Interviewer: What is the target, and where does the binder sit?

Designer: It is the C-terminal domain of the putative glutathione S-transferase C1183.02 from Schizosaccharomyces pombe. The site is mostly helical, with some loops, and mixes hydrophobic side chains with charged ones, including several arginines.

Interviewer: Here is the target sequence: NEVEEAEMLKWMCFINFDIVTPQNVRPWVGMFRGNIPYEEKPFKESATRAIDSLKIPNELVKDRTYLVGDRFTLADLFFGSLLRIFFNSIIDEKTRKELPHLTRYYITMFHQAKLETYFPLELPLTVT

And here is the starting design, a 73-residue minibinder: SLEEWLEALLEEQLEADSDNIFDGIFDMMVAFEEEVAKRGLSSREERFEAMRMFARVLRRFIPAAIKKKAARQ

Modelled complex:
Amino acid sequence: NEVEEAEMLKWMCFINFDIVTPQNVRPWVGMFRGNIPYEEKPFKESATRAIDSLKIPNELVKDRTYLVGDRFTLADLFFGSLLRIFFNSIIDEKTRKELPHLTRYYITMFHQAKLETYFPLELPLTVT
Amino acid sequence: SLEEWLEALLEEQLEADSDNIFDGIFDMMVAFEEEVAKRGLSSREERFEAMRMFARVLRRFIPAAIKKKAARQ
């Protein structure tokens, strides 16, 4: 519905424009992928800022399976895409224990991203 | 137009061979932010409307990407 649509778009904007920024996430991702030359100090500073920025989202997902309503939406696609990079690179076991709600959320999204259930969530589920 | 640019971006990503839909989404998010900034769409309202277009295009392309991937099997 329109309320959930607006909520989805607000999450997508937050993720795309407030978390994924040239100052926060993109420097360490660029170095990690080899798109810019690796330098230890800028890498660690960017990675630390990026992990710190996840503390608020960690609390926000504490009591929910999906970001919007009771179903997978494009907001989860965006956030899952971001979290995949984090969890495959700079989030170790200690950090996962410090971000337990995000870790649970990510594992759920990782499994759904590998399943064709994403297709039904976008098209047929809201009709019935 | 921004919508046409988004359509071209998503068509390019659909041609990328990936088993996980997350792999290309981050790169599209980066490209989208850069293009929105290039166009001077800096207000909260302008970014929200640009994201509305992004969501509309994504919804058209994701089902096609799933169907195309299944056909390769």
């Amino acid at each position: 519905n329109e309320v959930e649509e607006a909520e989805m778009l607000k999450w997508m904007c937050f993720i795309n424009f407030d978390i994924v920024t040239p100052q926060n996430v993109r420097p360490w991702v660029g170095m990690f992928r080899g798109n810019i030359p690796y330098e230890e100090k800028p890498f660690k500073e960017s990675a630390t800022r990026a992990i710190d920025s996840l503390k608020i989202p960690n609390e926000l997902v504490k009591d929910r399976t999906y970001l919007v309503g009771d179903r997978f939406t494009l907001a989860d696609l965006f956030f899952g895409s971001l979290l995949r990079i984090f969890f495959n690179s700079i989030i170790d076991e200690k950090t996962r224990k410090e971000l337990p709600h995000l870790t649970r959320y990510y594992i759920t999204m990782f499994h759904q991203a590998k399943l064709e259930t994403y297709f039904p969530l976008e098209l047929p589920l809201t009709v019935t | 137009s921004l919508e046409e640019w988004l359509e071209a971006l998503l068509e390019e990503q659909l041609e990328a061979d990936s088993d996980n839909i997350f792999d290309g989404i981050f790169d599209m998010m980066v490209a989208f932010e850069e293009e929105v900034a290039k166009r001077g769409l800096s207000s909260r309202e302008e970014r929200f409307e640009a994201m509305r277009m992004f969501a509309r295009v994504l919804r058209r392309f994701i089902p096609a990407a799933i169907k195309k991937k299944a056909a390769r099997q």

How are replacements judged?

Designer: Each is compared with the best design so far, called the reference. All structures and binding outcomes here are computed, not measured.

Interviewer: Binder I21, in helix 2, rests against target L77. What's the predicted effect of I21→R on binding?

Designer: Neutral. The arginine finds no steady partner, so the hydrophobic contact with L77 seems dispensable at this position. The starting design remains the reference.

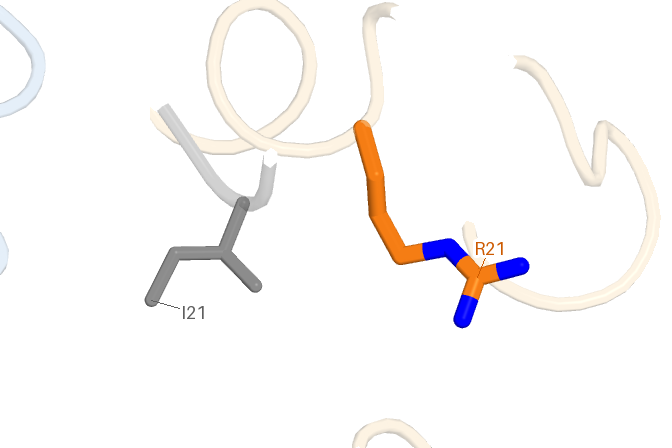
I21→R, with the old binder overlaid on the new pose, the old side chain gray and the new orange; target residues, otherwise blue, are too distant to appear. Dashes in these pictures mark polar contacts in a single prediction; a bond that most other predictions lack is treated as absent in the text.

Interviewer: Binder M51, in helix 3, lies among target M12, C13, N16 and F78. Where does M51→E stand relative to the reference?

Designer: Behind it, in the prediction. Glutamate keeps M12 and C13 and hydrogen-bonds to N16, but loses F78, while binder M29 loses its backbone hydrogen bond to N16. A charge probably sits poorly in this largely nonpolar patch, so methionine stays.

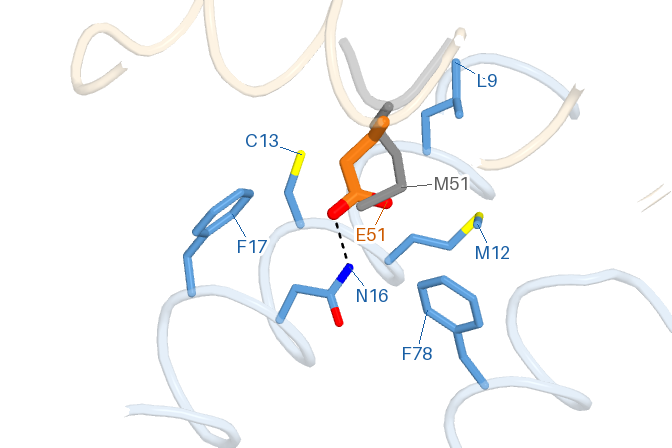
M51→E with target M12, C13, N16 and F78.

Interviewer: Binder E34, in helix 2, forms a salt bridge with target R26. Would E34→A bind better or worse?

Designer: Neither; it is predicted to be about the same. Alanine only grazes R26, which suggests that this salt bridge adds little.

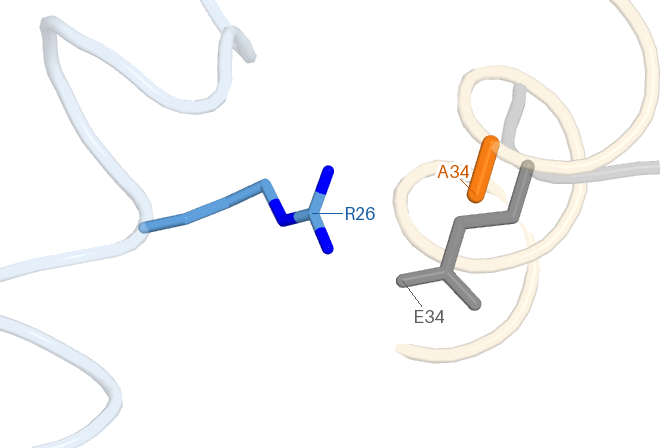
E34→A beside target R26.

Interviewer: Binder L58, in helix 3, touches target L74 and F78. Is binding expected to be better with L58→D?

Designer: No, about the same. Aspartate stays against both residues. A charge beside hydrophobic groups is usually costly, and the contacts don't explain why it is tolerated here.

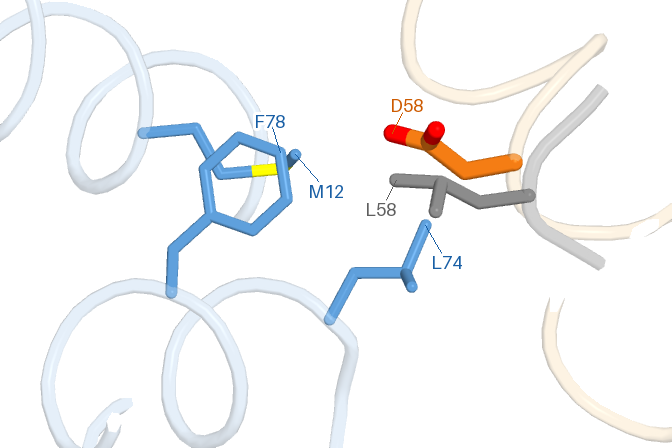
L58→D with target M12, L74 and F78.

Interviewer: Binder E33, in helix 2, leans on target F17 and forms a salt bridge with target R26. Is E33→K harmful or helpful?

Designer: Neither, going by the prediction. Lysine gives up the salt bridge, keeps F17 and hydrogen-bonds to the backbone of target V20. Negative charge appears unnecessary here.

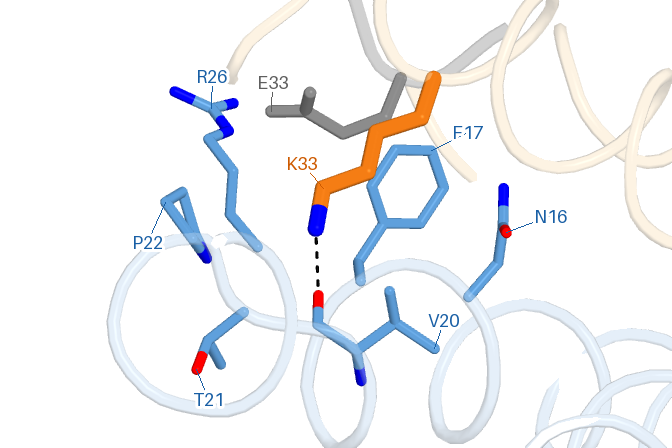
E33→K with target F17, V20 and R26.

Interviewer: Binder M29, in helix 2, contacts target I15, N16 and F78, with a backbone hydrogen bond to N16. What's the computed effect of M29→F?

Designer: Negative, and strongly so. The ring touches target N16, V20 and F78, but I15 and the hydrogen bond are lost. Binder I25, F26 and V30 also lose contacts. A rigid ring probably cannot fit where flexible methionine does, and unsettles its neighbours. Methionine is retained.

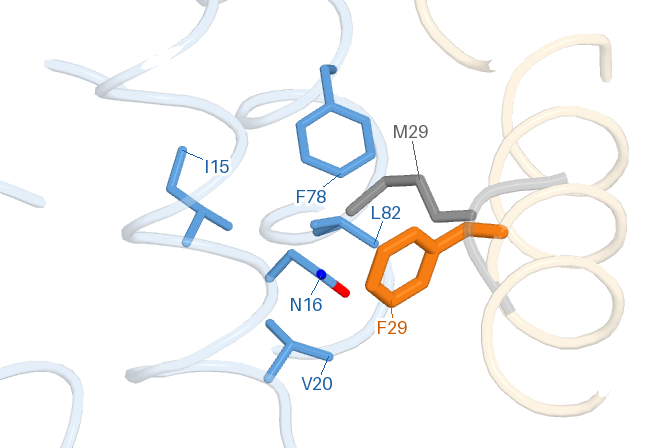
M29→F among target I15, N16, V20 and F78.

Interviewer: Binder V36, further along helix 2, touches target F17. Where does V36→A stand?

Designer: Level with the reference, as modelled. Alanine still reaches F17, so the extra bulk of valine seems to matter little.

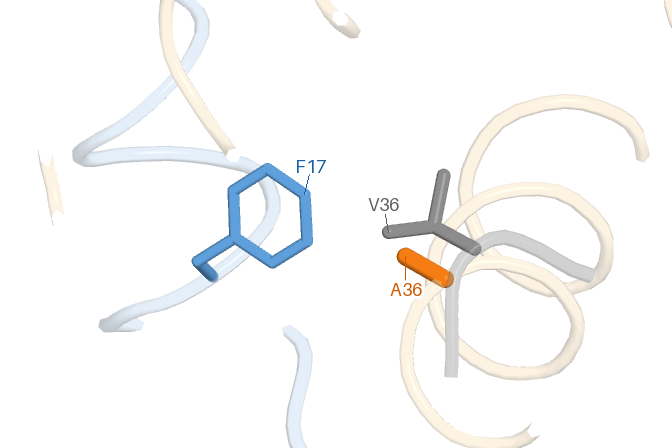
V36→A beside target F17.

Interviewer: Binder I66, late in helix 3, meets F119 in a target loop. Would I66→V bind better or worse?

Designer: Neither; the predictions are about equal. Valine contacts target L121 instead, and one hydrophobic contact plausibly stands in for the other.

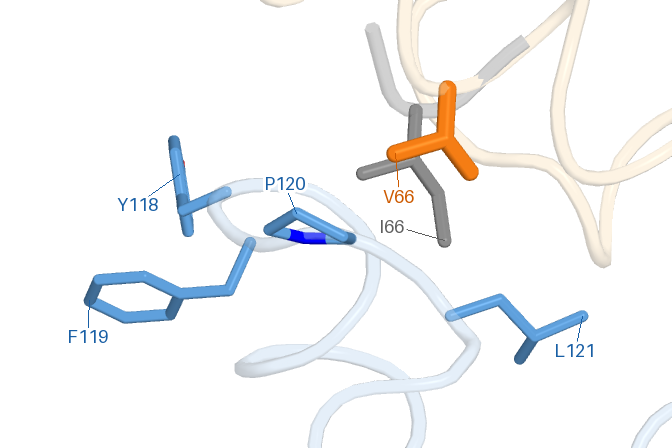
I66→V near target Y118, F119, P120 and L121.

Interviewer: Back to binder E33, with its contact to target F17 and salt bridge to target R26. Does the design bind better with E33→D?

Designer: No, predicted binding is about the same. The shorter aspartate keeps the salt bridge and loses F17, which binder M51 now touches. Taken with the lysine result, this suggests that either interaction can be given up.

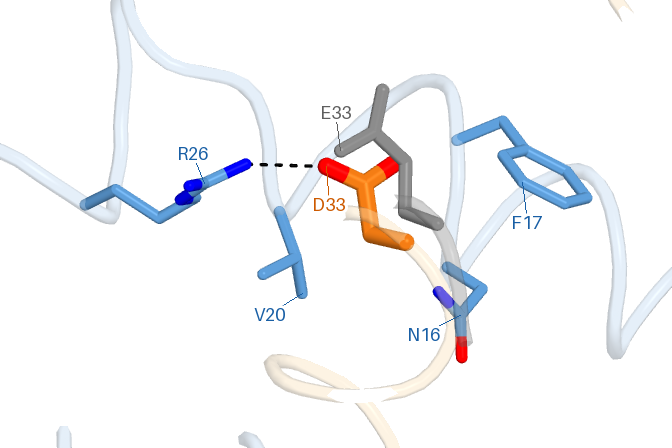
E33→D with target F17 and R26.

Interviewer: Binder E34 lies against target R26 as well as pairing with its charge. Is E34→D harmful or helpful?

Designer: Apparently neither, as computed. Aspartate keeps the salt bridge without the close packing. As with alanine, the position looks permissive, and the reference is still the starting design.

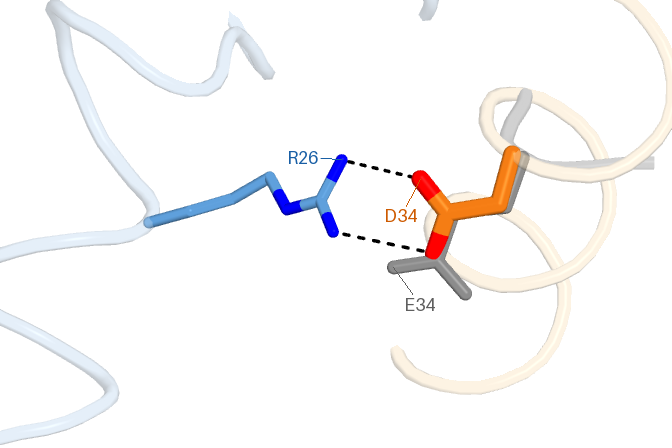
E34→D beside target R26.

Interviewer: Binder F22, near the start of helix 2, contacts target L77, G80, S81, R84, M109 and A113. What's the predicted effect of F22→P?

Designer: Positive. Proline keeps S81 and R84 and trades the others for target Y118 and F119. Elsewhere, binder D23 gains a salt bridge to target R33, binder F26 touches that same arginine, and binder F48 reaches target K10. Proline often suits the first turn of a helix, and its smaller ring may let the binder settle more favorably. This design becomes the reference.

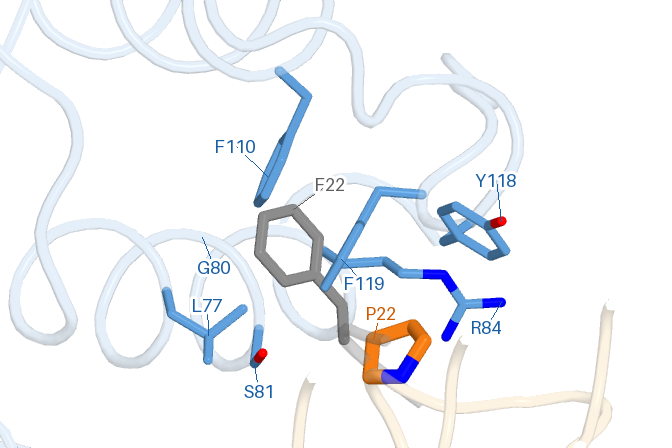
F22→P with target L77, S81, R84, Y118 and F119.

Interviewer: Binder F26, in helix 2, now nestles among target V20, V25, V29, R33, L82 and I85. Where does F26→K stand?

Designer: Far behind the reference in predicted binding. Of the hydrophobic partners, lysine keeps only I85, and its positive charge comes close to that of R33. Binder E33 also loses its salt bridge to target R26. Vacating a hydrophobic pocket while adding repulsion likely explains the drop, and phenylalanine stays.

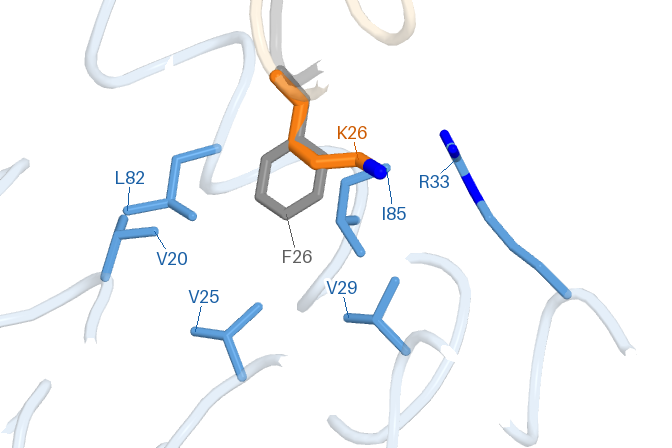
F26→K among target V20, V25, V29, R33, L82 and I85.

Interviewer: In the reference, binder E33 still touches target F17 and pairs with target R26. Is E33→Y harmful or helpful?

Designer: Helpful, according to the prediction. Tyrosine gives up the salt bridge and lies across target F17, T21 and P22. Binder M29 gains target V20, and binder E34 shifts its packing from target R26 to target P22. The broad ring probably covers this surface in a way that glutamate, aspartate and lysine cannot. The new reference carries both F22→P and E33→Y.

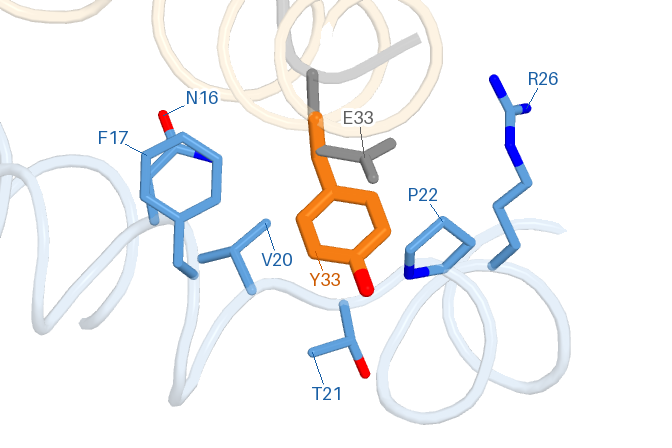
E33→Y with target F17, T21, P22 and R26.

Interviewer: Binder D23, early in helix 2, has salt bridges to target R33 and R84. What's the modelled effect of D23→E?

Designer: Neutral. Glutamate pairs with R33 alone, so the bridge to R84 seems expendable. Aspartate is carried forward.

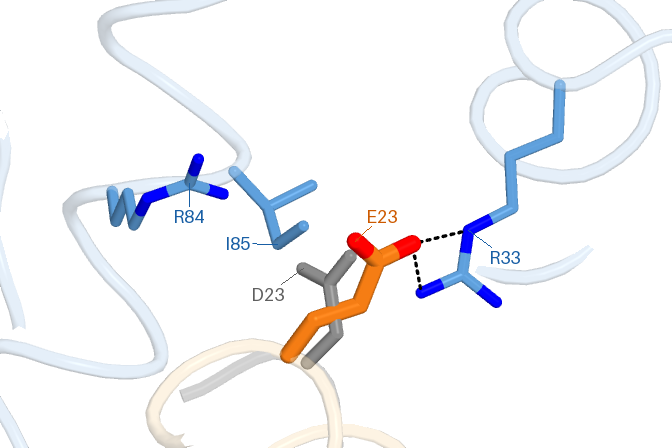
D23→E with target R33, R84 and I85.

Interviewer: Binder R47, in helix 3, rests on target F17. Where does R47→K stand?

Designer: Level with the reference, by prediction. Lysine touches F17 too, and presumably serves as well because it is similarly long, flexible and positive.

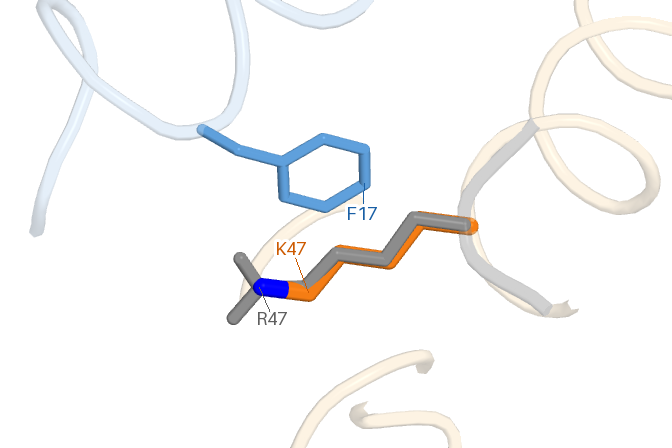
R47→K beside target F17.

Interviewer: Binder V30, in helix 2, sits against target R26. Would V30→E bind better or worse?

Designer: Neither; expected binding is about the same. Glutamate merely brushes target V20, V25 and R26, and forms no salt bridge. Having an opposite charge nearby does not guarantee a pairing. The reference is unchanged.

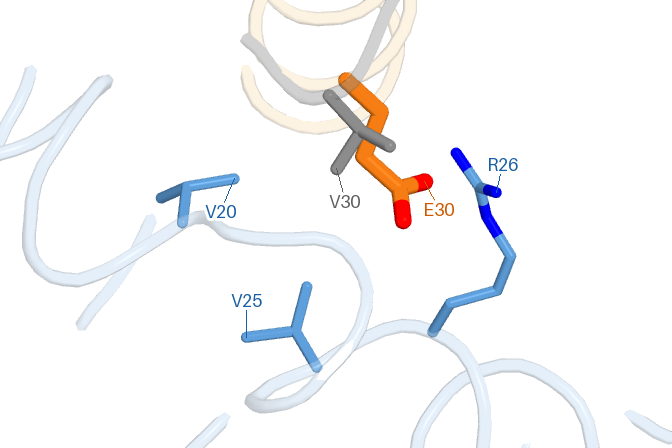
V30→E near target V20, V25 and R26.

Interviewer: Return to binder R47 and its contact with target F17. Does the design bind better with R47→F?

Designer: No, it is predicted to bind far worse. The ring keeps F17 and adds target C13 and N16, while binder F48 loses target A6 and binder I62 loses target Y118. It may nudge helix 3 out of place, though the contacts alone don't explain so large a drop. Arginine stays.

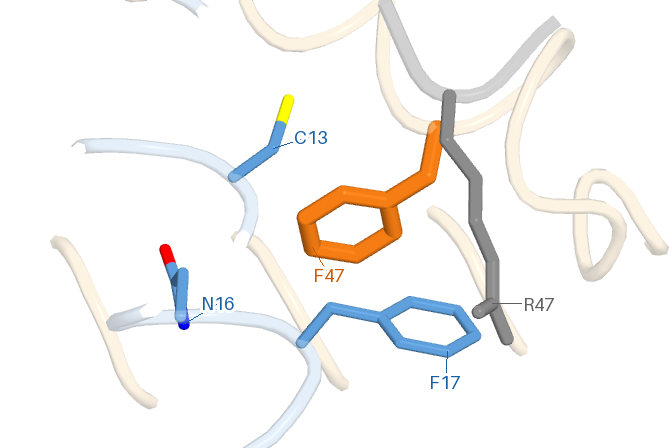
R47→F with target C13, N16 and F17.

Interviewer: Which design comes out best overall?

Designer: The one carrying F22→P and E33→Y. It is predicted to bind better than the start, and its interface is modelled with confidence.

Its sequence is: SLEEWLEALLEEQLEADSDNIPDGIFDMMVAFYEEVAKRGLSSREERFEAMRMFARVLRRFIPAAIKKKAARQ

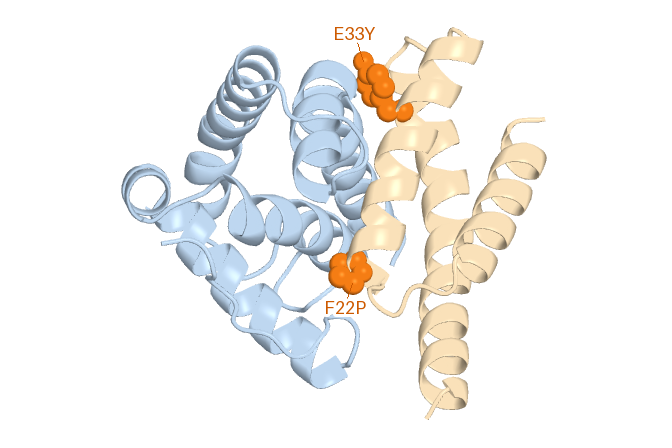
The final complex, with the target pale blue, the binder pale orange, and the side chains from F22→P and E33→Y as orange spheres.

Interviewer: So what does this target want from a binder?

Designer: The predictions favor a well-fitted hydrophobic face on helices 2 and 3. Binder F26 supplies a ring for the pocket lined by target V25, V29, L82 and I85. Flexible methionines suit binder positions 29 and 51, around target N16 and F78. Proline is favored over phenylalanine at binder position 22, and tyrosine at 33, where it covers target F17, T21 and P22. At binder position 47, either arginine or lysine serves beside target F17.

Individual salt bridges from binder positions 23, 33 and 34 seem to matter less, and positions 21, 30, 36, 58 and 66 tolerate the replacements tried. What the predictions say to avoid is lysine at 26 or glutamate at 51, which bring charge into hydrophobic surroundings, and phenylalanine at 29 or 47, where a flexible side chain appears to fit better than a rigid ring.